# Fitting a minibinder to an HTH cro/C1-type domain

The surface covered by this binder is made of helices and loops, with both nonpolar and charged side chains. It belongs to the target, an HTH cro/C1-type domain-containing protein. Every structure and binding effect here is computed, and none is measured.

Target sequence: MTKKVAAKRSPVVFPKNRKILEQLGENIRLACKRRAYTQTLISERTGLGRLTIRKIEQGDPTVSIGHYVAVLSVLGLVEDFAQVANDDELGRKLQDIKLLGEQKRHSQ

Starting binder, with 74 residues and two helices: NEEDAEEDTIIKIQFLLLLILIIDQQIDNTPDDSEESRRLRRALVANEEQLEQGLLIVIAQRQARRARRAAANH

The two are predicted to dock like this:
């Protein structure tokens, strides 16, 4: 058995990941529109600024996953995902992760 | 309505795909024999199962819409 090397492959940011996130953002915007939820309402319920909400609707990858979850929760679309985060440690970790953020891999 | 329900399911599917990618990356950064790795792998399986269920729901929603449209055109 070969021992593990400290060097790890960096995740590659892919066009398909950006496309999925952009589609998610647009569909979040449309879901807000269907519910007549304004950006002001979303801002009040999540505590997020209007700029952040605009970025989410645009699929901006610099916004953390936890902020996307907060907006999805206001829309009533996160109930099923709560079962995925049965582990409190995993849930906290996922909330802190930026989607295409600058998580640097030291061994690269 | 049916279109709104499908759009909401698509949002869930899109987010599940992103979660699967993120969990995959976390597993790569975790020692294989750790409890954290085992928790991540269980979460990965759970998300993949929910993704499959979401896809089946969308397929059923589209089939129902096609059948309704076909009946209306007769």
């Amino acid at each position: 058995m070969t021992k593990k090397v400290a060097a790890k492959r960096s995740p590659v940011v892919f066009p398909k990941n950006r496309k999925i996130l952009e589609q998610l953002g647009e569909n979040i915007r449309l879901a807000c529109k269907r519910r007549a939820y304004t950006q002001t309402l979303i801002s009040e319920r999540t505590g997020l600024g209007r700029l952040t909400i605009r970025k989410i609707e645009q699929g901006d990858p610099t916004v953390s996953i936890g902020h996307y979850v907060a907006v999805l929760s206001v829309l009533g679309l996160v109930e099923d995902f709560a079962q995925v985060a049965n582990d409190d440690e995993l849930g906290r970790k996922l909330q802190d992760i930026k989607l295409l953020g600058e998580q640097k891999r030291h061994s690269q | 309505n049916e279109e709104d329900a499908e759009e909401d399911t698509i949002i869930k599917i899109q987010f599940l795909l992103l979660l699967i990618l993120i969990i995959d990356q976390q597993i790569d950064n975790t020692p294989d024999d750790s409890e954290e790795s085992r928790r991540l792998r269980r979460a990965l399986v759970a998300n993949e199962e929910q993704l499959e269920q979401g896809l089946l729901i969308v397929i059923a929603q589209r089939q129902a819409r096609r059948a309704r449209r076909a009946a209306a055109n007769h």

Changes are always made in the binder. Each design is built on, and compared with, the template: the best design so far, initially the starting binder.

## The nonpolar patch and its charged rim

If E7K+D8E+K12R+F15Y were the only difference from the template, would binding remain the same?

Prediction: No, it decreases sharply. No reliable pose emerges. In the template's first helix, D8 forms salt bridges with target R34 and R35, while F15 nestles among target I65, V69, L72 and F81. Tyrosine may bury an unpaired hydroxyl there, and K7 may repel target R34, but neither effect is isolated.

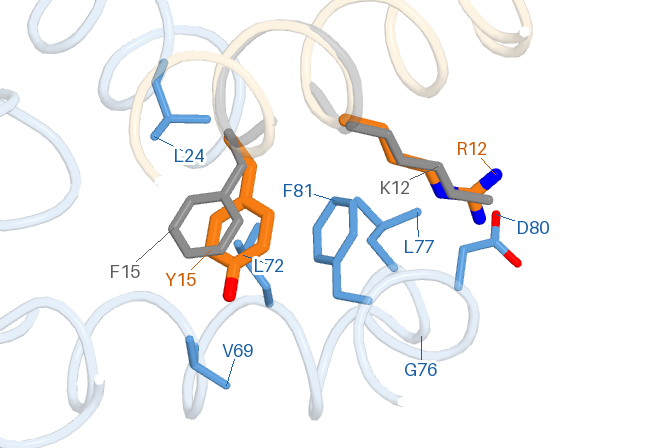
F15Y and K12R, overlaid on the template's pose near target L72, L77 and F81, with old side chains gray, new ones orange and target residues blue. Dashes in these pictures mark polar contacts in a single prediction; only those that persist from model to model count as bonds in the text.

Is D8N+I11Q tolerated without loss of affinity?

Prediction: No, much affinity is lost. The binder's placement becomes uncertain. N8 lacks the charge that pairs with target R34 and R35, and Q11 puts a polar amide where isoleucine rests against target N27 and L77. Either could be costly.

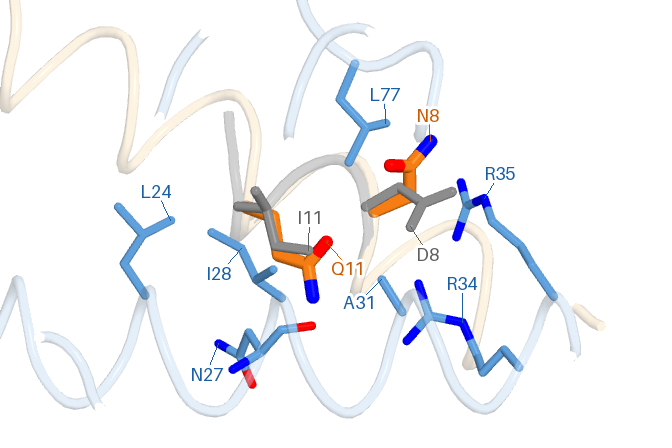
I11Q and D8N, overlaid on the template's pose near target N27, R34, R35 and L77.

Does the N29E+G54L variant bind the target less or more avidly than the template?

Prediction: More avidly. Contacts explain little: N29 grazes target R105, E29 has no lasting partner, and L54, in the second helix, only brushes target D80 and F81. Binder Q25 also gains packing against target F14. Leucine favors helices more than glycine does, which may help. This design becomes the template.

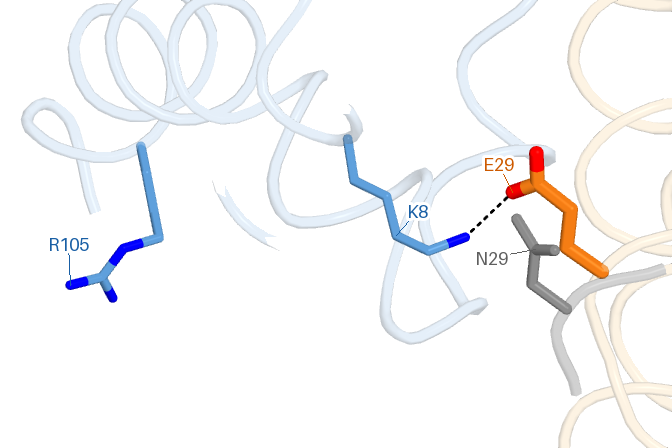
N29E, with target K8 and R105.

True or false: compared with the template, F15I+Q50I changes binding very little.

Prediction: False; binding deteriorates severely. The model finds no dependable pose. Isoleucine is probably too small to replace the F15 ring among target L24, I65, V69, L72 and F81. At position 50, it cannot reproduce glutamine's side-chain hydrogen bonds to target D80 and Q83.

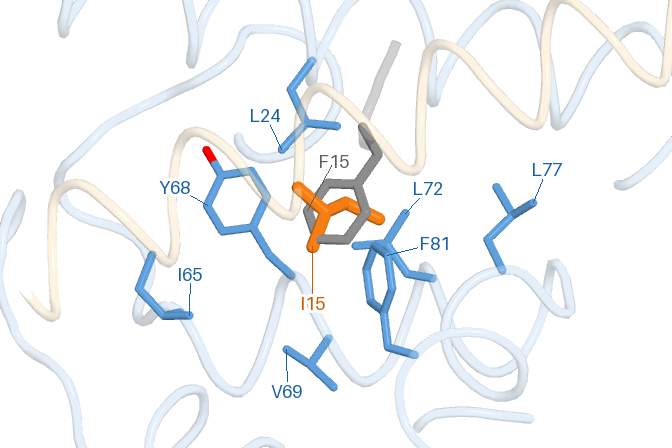
F15I, with target L24, I65, V69, L72 and F81.

Is E7D+L16W+E36D+R39K an improvement on the template?

Prediction: No, a step backward. Locally it looks attractive: D7 and D36 gain salt bridges to target R34 and K93, and W16 touches target V84 as well as F81. K39, like the arginine before it, makes only glancing contact. But the binder shifts, separating its K12 from target D80 and its F15 from target F81. Those losses may outweigh the gains.

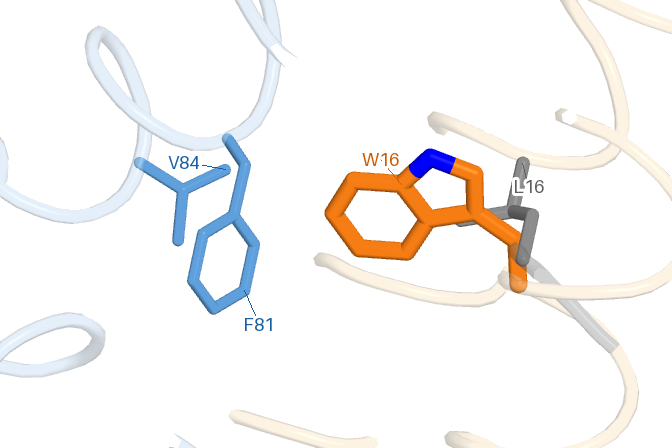
L16W, with target F81 and V84.

## The middle of the first helix and its neighbors

If the template carried E7A+L18F+N47Q+A72R, would binding remain the same?

Prediction: No, it increases. F18 keeps leucine's contacts with target N17, I20 and L21 and also reaches target L100. Binder F15, L19 and L40 gain packing against target Y68, V84 and L90, respectively, although binder L21 and Q25 lose some. A7 and Q47 only skim the target, and R72 makes no lasting contact. The larger nonpolar ring at 18 is a plausible contributor, though not tested alone. This design is the new template.

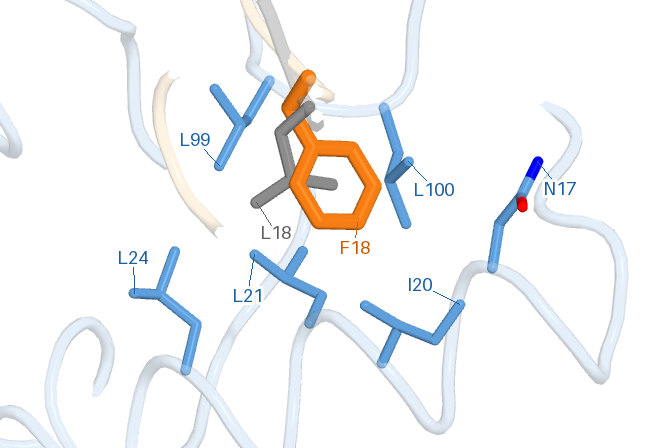
L18F, with target N17, I20, L21 and L100.

Can the binder take F15D+L16K+L40Y+Q50H without losing affinity?

Prediction: No, the loss is large. No convincing pose remains. Charges replace F15 and L16, which both lie against target F81, and burying a charge without a partner is expensive. The design also alters L40, which meets target L90, and Q50, which hydrogen-bonds to target D80.

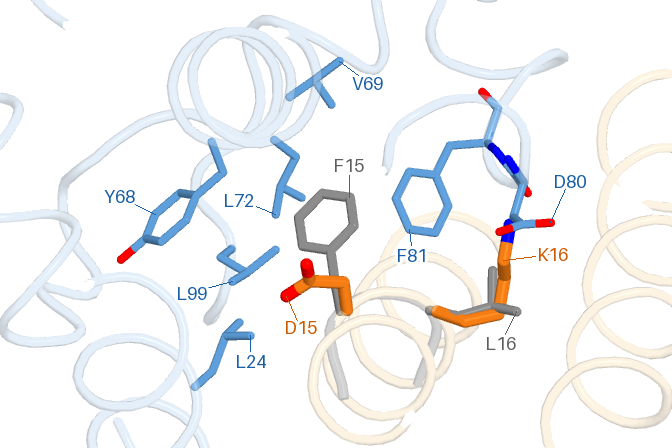
F15D and L16K, overlaid on the template's pose near target L72, D80 and F81.

Is F15V+E29W+L40F+Q47E a less or a more avid binder than the template?

Prediction: Far less avid. V15 retains only target L72 and F81 from the ring's broad pocket, suggesting that nonpolar character is not enough without size. F40 loses target L90, while W29 and E47 merely graze the surface. The binder moves, and its F18 leaves target L100.

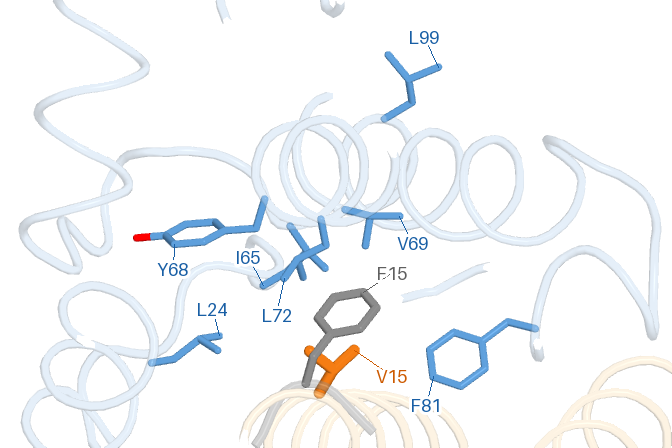
F15V, with target L24, Y68, V69, L72 and F81.

True or false: L21A+Q26M leaves binding close to that of the template.

Prediction: False; binding deteriorates. A21 meets target F14, where leucine only brushed target N17, and M26 trades glutamine's contact with target I97 for L94. Meanwhile, binder F15 loses target Y68 and binder F18 loses target L100. New packing at the margin apparently fails to compensate.

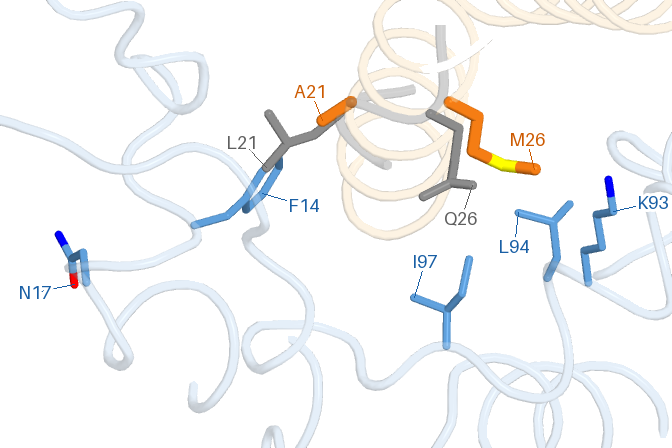
Q26M and L21A, with target F14, N17, L94 and I97.

## The flanks of the interface

Does D4E+F18L+L40R+I57A improve on the template?

Prediction: No, it falls behind. L18 gives up the ring's packing and just touches target L24. E4 stays against target R34 but loses the salt bridge, R40 leaves target L90, and position 57 has no lasting contact either way. The pose also shifts. This fits a role for F18 without proving it.

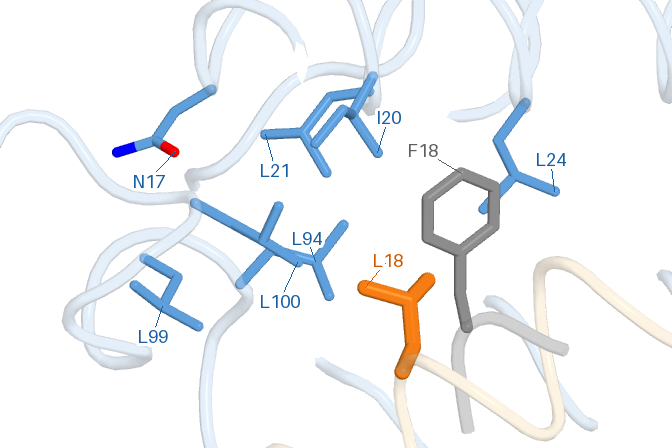
F18L, with target N17, I20, L21, L24 and L100.

With A7Q+Q25E as the only difference from the template, would binding stay the same?

Prediction: No, it decreases. The contacts offer no clear reason. Q7 skims target N27 and R34, where alanine skimmed only R34, and neither residue at 25 holds on to the target.

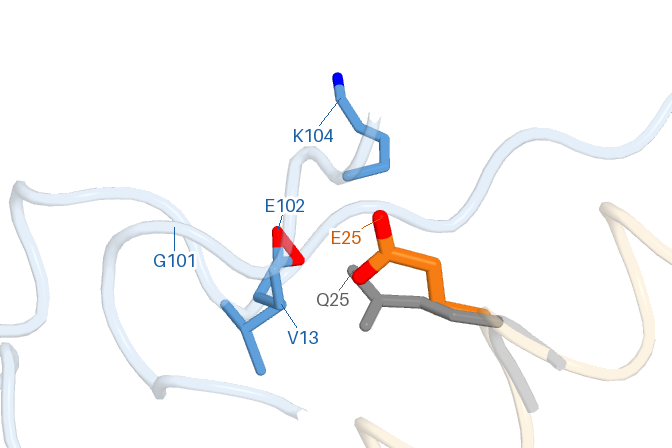
Q25E, with target V13, G101, E102 and K104.

Is affinity preserved with E29Q+L40R?

Prediction: No, it drops steeply. Q29 loses glutamate's faint contact with target K104. R40 abandons target L90 and brushes target K93, an unpromising neighbor for another positive charge. The binder resettles with some new packing, but its F15, F18 and L19 lose target Y68, I20 and F81, respectively.

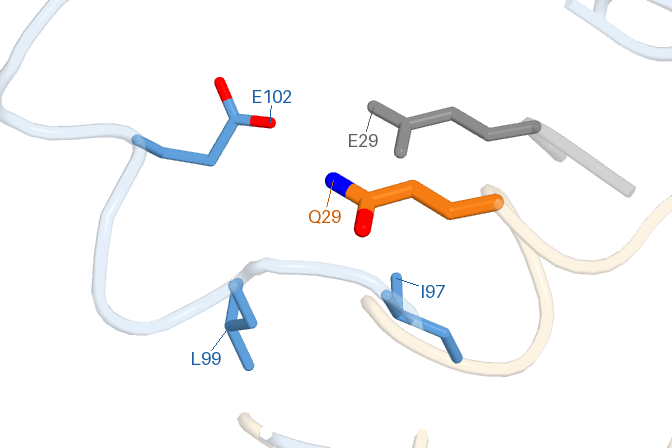
E29Q, with the old binder overlaid on the new pose near target I97, L99 and E102.

Compared with the template, does L16I+I23M+E29W+L40D bind less or more avidly?

Prediction: Much less avidly. Position 16 moves from target F81 to V84, M23 loses a light touch on target L94, and W29 only grazes target R9. D40 lacks leucine's contact with target L90, as might be expected of a short, charged side chain. In the shifted pose, binder F18 also parts from target I20 and L100.

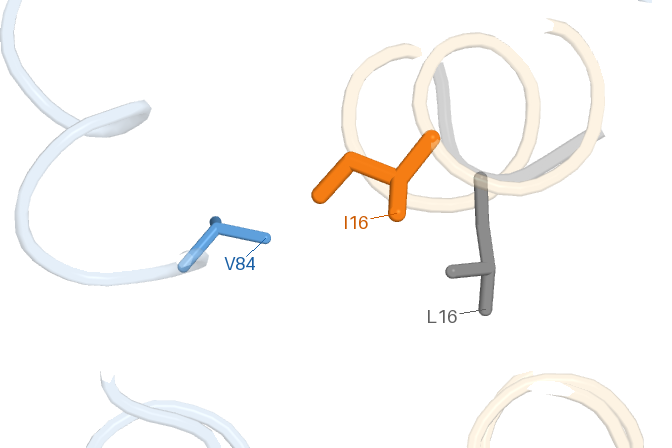
L16I, with the old binder overlaid on the new pose near target V84.

## Polar and nonpolar partners along the first helix

True or false: D4E+Q14H makes little difference to binding relative to the template.

Prediction: False; binding deteriorates greatly. The binder has no trustworthy placement. In the template, D4 pairs with target R34, and Q14 lies against target L24 while hydrogen-bonding to target N27. Glutamate keeps the charge and histidine can form hydrogen bonds, so reach and geometry may be the difficulty.

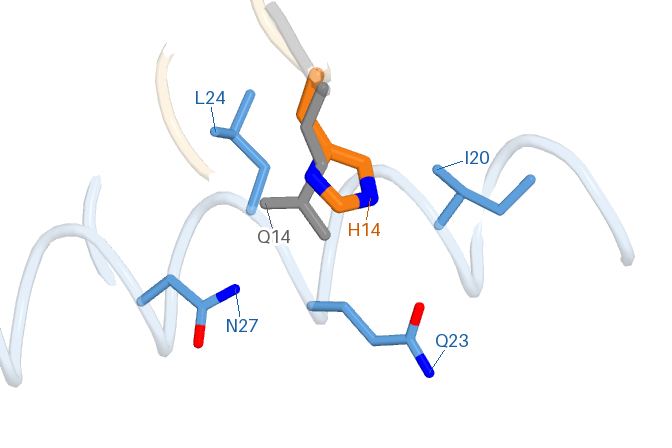
Q14H, overlaid on the template's pose near target Q23, L24 and N27.

Would I11L+L16Q+A43M+Q47V be an advance on the template?

Prediction: No, a large step backward. L11 keeps isoleucine's partners and adds target L72, while Q16 stays against target F81, though a polar amide probably suits that ring less well. M43 and V47 lose slight contacts around target Q83. The binder shifts, and its F15, F18 and L19 lose target Y68, L100 and V84, respectively.

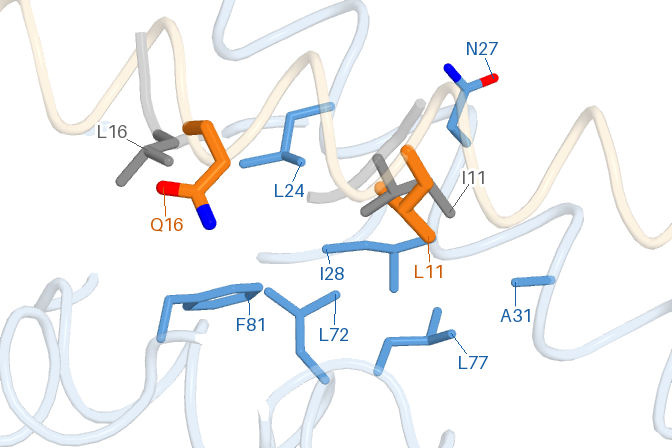
I11L and L16Q, with target N27, I28, L72, L77 and F81.

If K12M+A43Q alone distinguished a design from the template, would binding be unchanged?

Prediction: No, it decreases greatly. Methionine imitates lysine's nonpolar stem against target L77 but cannot form its salt bridge with target D80. Q43 loses a marginal contact with target Q83, and binder F15, F18 and I22 each lose some packing. The missing charge is a reasonable suspect.

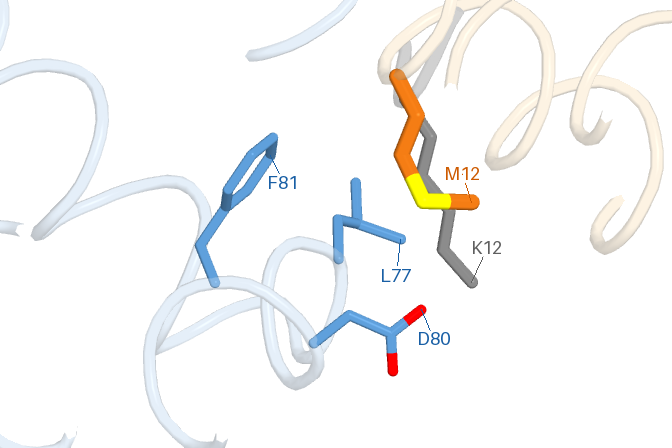
K12M, with target L77, D80 and F81.

Is F15I+L40R tolerated with affinity intact?

Prediction: No, affinity falls sharply. Like valine earlier, I15 reaches only target L72 and F81. R40 exchanges target L90 for a glancing contact with L100. The binder moves, and although its L54 gains packing on target F81 and V84, its I11, F18 and L19 all lose contacts. An underfilled pocket may contribute.

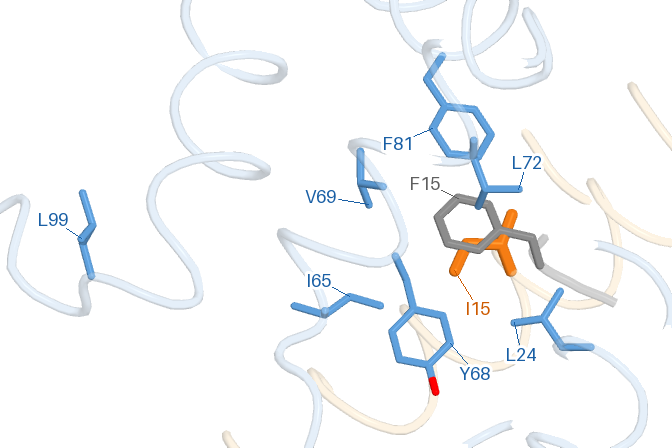
F15I, with target L24, Y68, V69, L72 and F81.

Does F18E+L21K+Q25M+L54Y hold the target less or more avidly than the template?

Prediction: Far less avidly. No credible pose is found. Glutamate replaces the ring that lies against target I20, L21 and L100, a poor setting for a charge. Y54 adds bulk where leucine meets target D80, while binder positions 21 and 25 have little or no contact in the template.

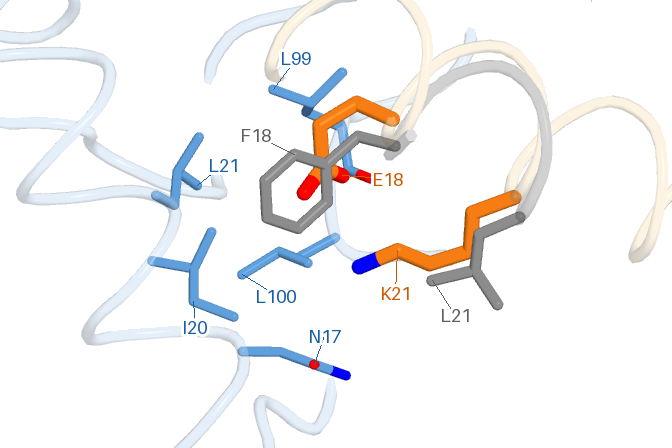
F18E and L21K, overlaid on the template's pose near target N17, I20, L21 and L100.

## The complete interface

The best design overall combines N29E+G54L with E7A+L18F+N47Q+A72R. It is predicted to bind far better than the starting binder, and its interface is modelled with confidence.

Final binder: NEEDAEADTIIKIQFLLFLILIIDQQIDETPDDSEESRRLRRALVAQEEQLEQLLLIVIAQRQARRARRAARNH

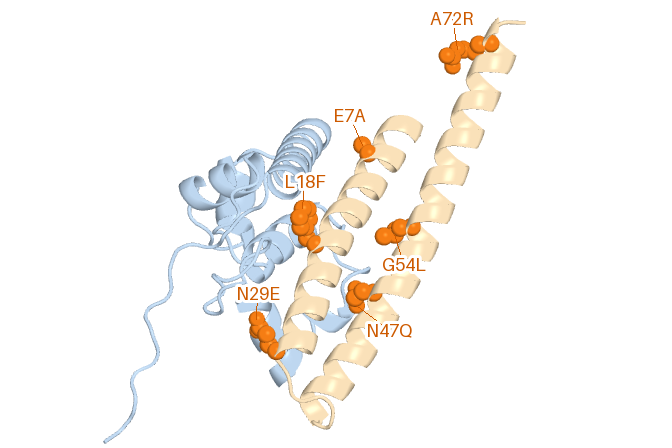
The whole final complex, with the target pale blue, the binder pale orange and side chains that differ from the start as orange spheres.

## What this target wants from a binder

Since every design combines changes, preferences at single positions are inferences. The predictions favor a nonpolar stripe on the first helix, centered on phenylalanines. Binder F15 fills the pocket of target L24, Y68, V69, L72, F81 and L99, while binder F18 covers target N17, I20, L21 and L100. Aliphatic I11, L16, L19 and I22 extend the binder's stripe across target L77, F81, V84 and I65, and binder Q26 rests on target I97.

Around the stripe, the predictions favor matched polar partners on the binder: aspartates at 4 and 8 for target R34, with D8 also reaching R35; lysine at 12 for target D80; and glutamine at 14 for target N27. On the second helix, they favor leucine at 40 against target L90, glutamine at 50 and leucine at 54 beside target D80, and an acidic residue at 36 for target K93.

The predictions disfavor smaller or more polar side chains at 15 and 18, charged or aromatic replacements at 40, and assuming that similar residues are interchangeable on the polar rim. Extra contacts at the margin also appear to be a poor trade when they come with looser packing around the phenylalanines.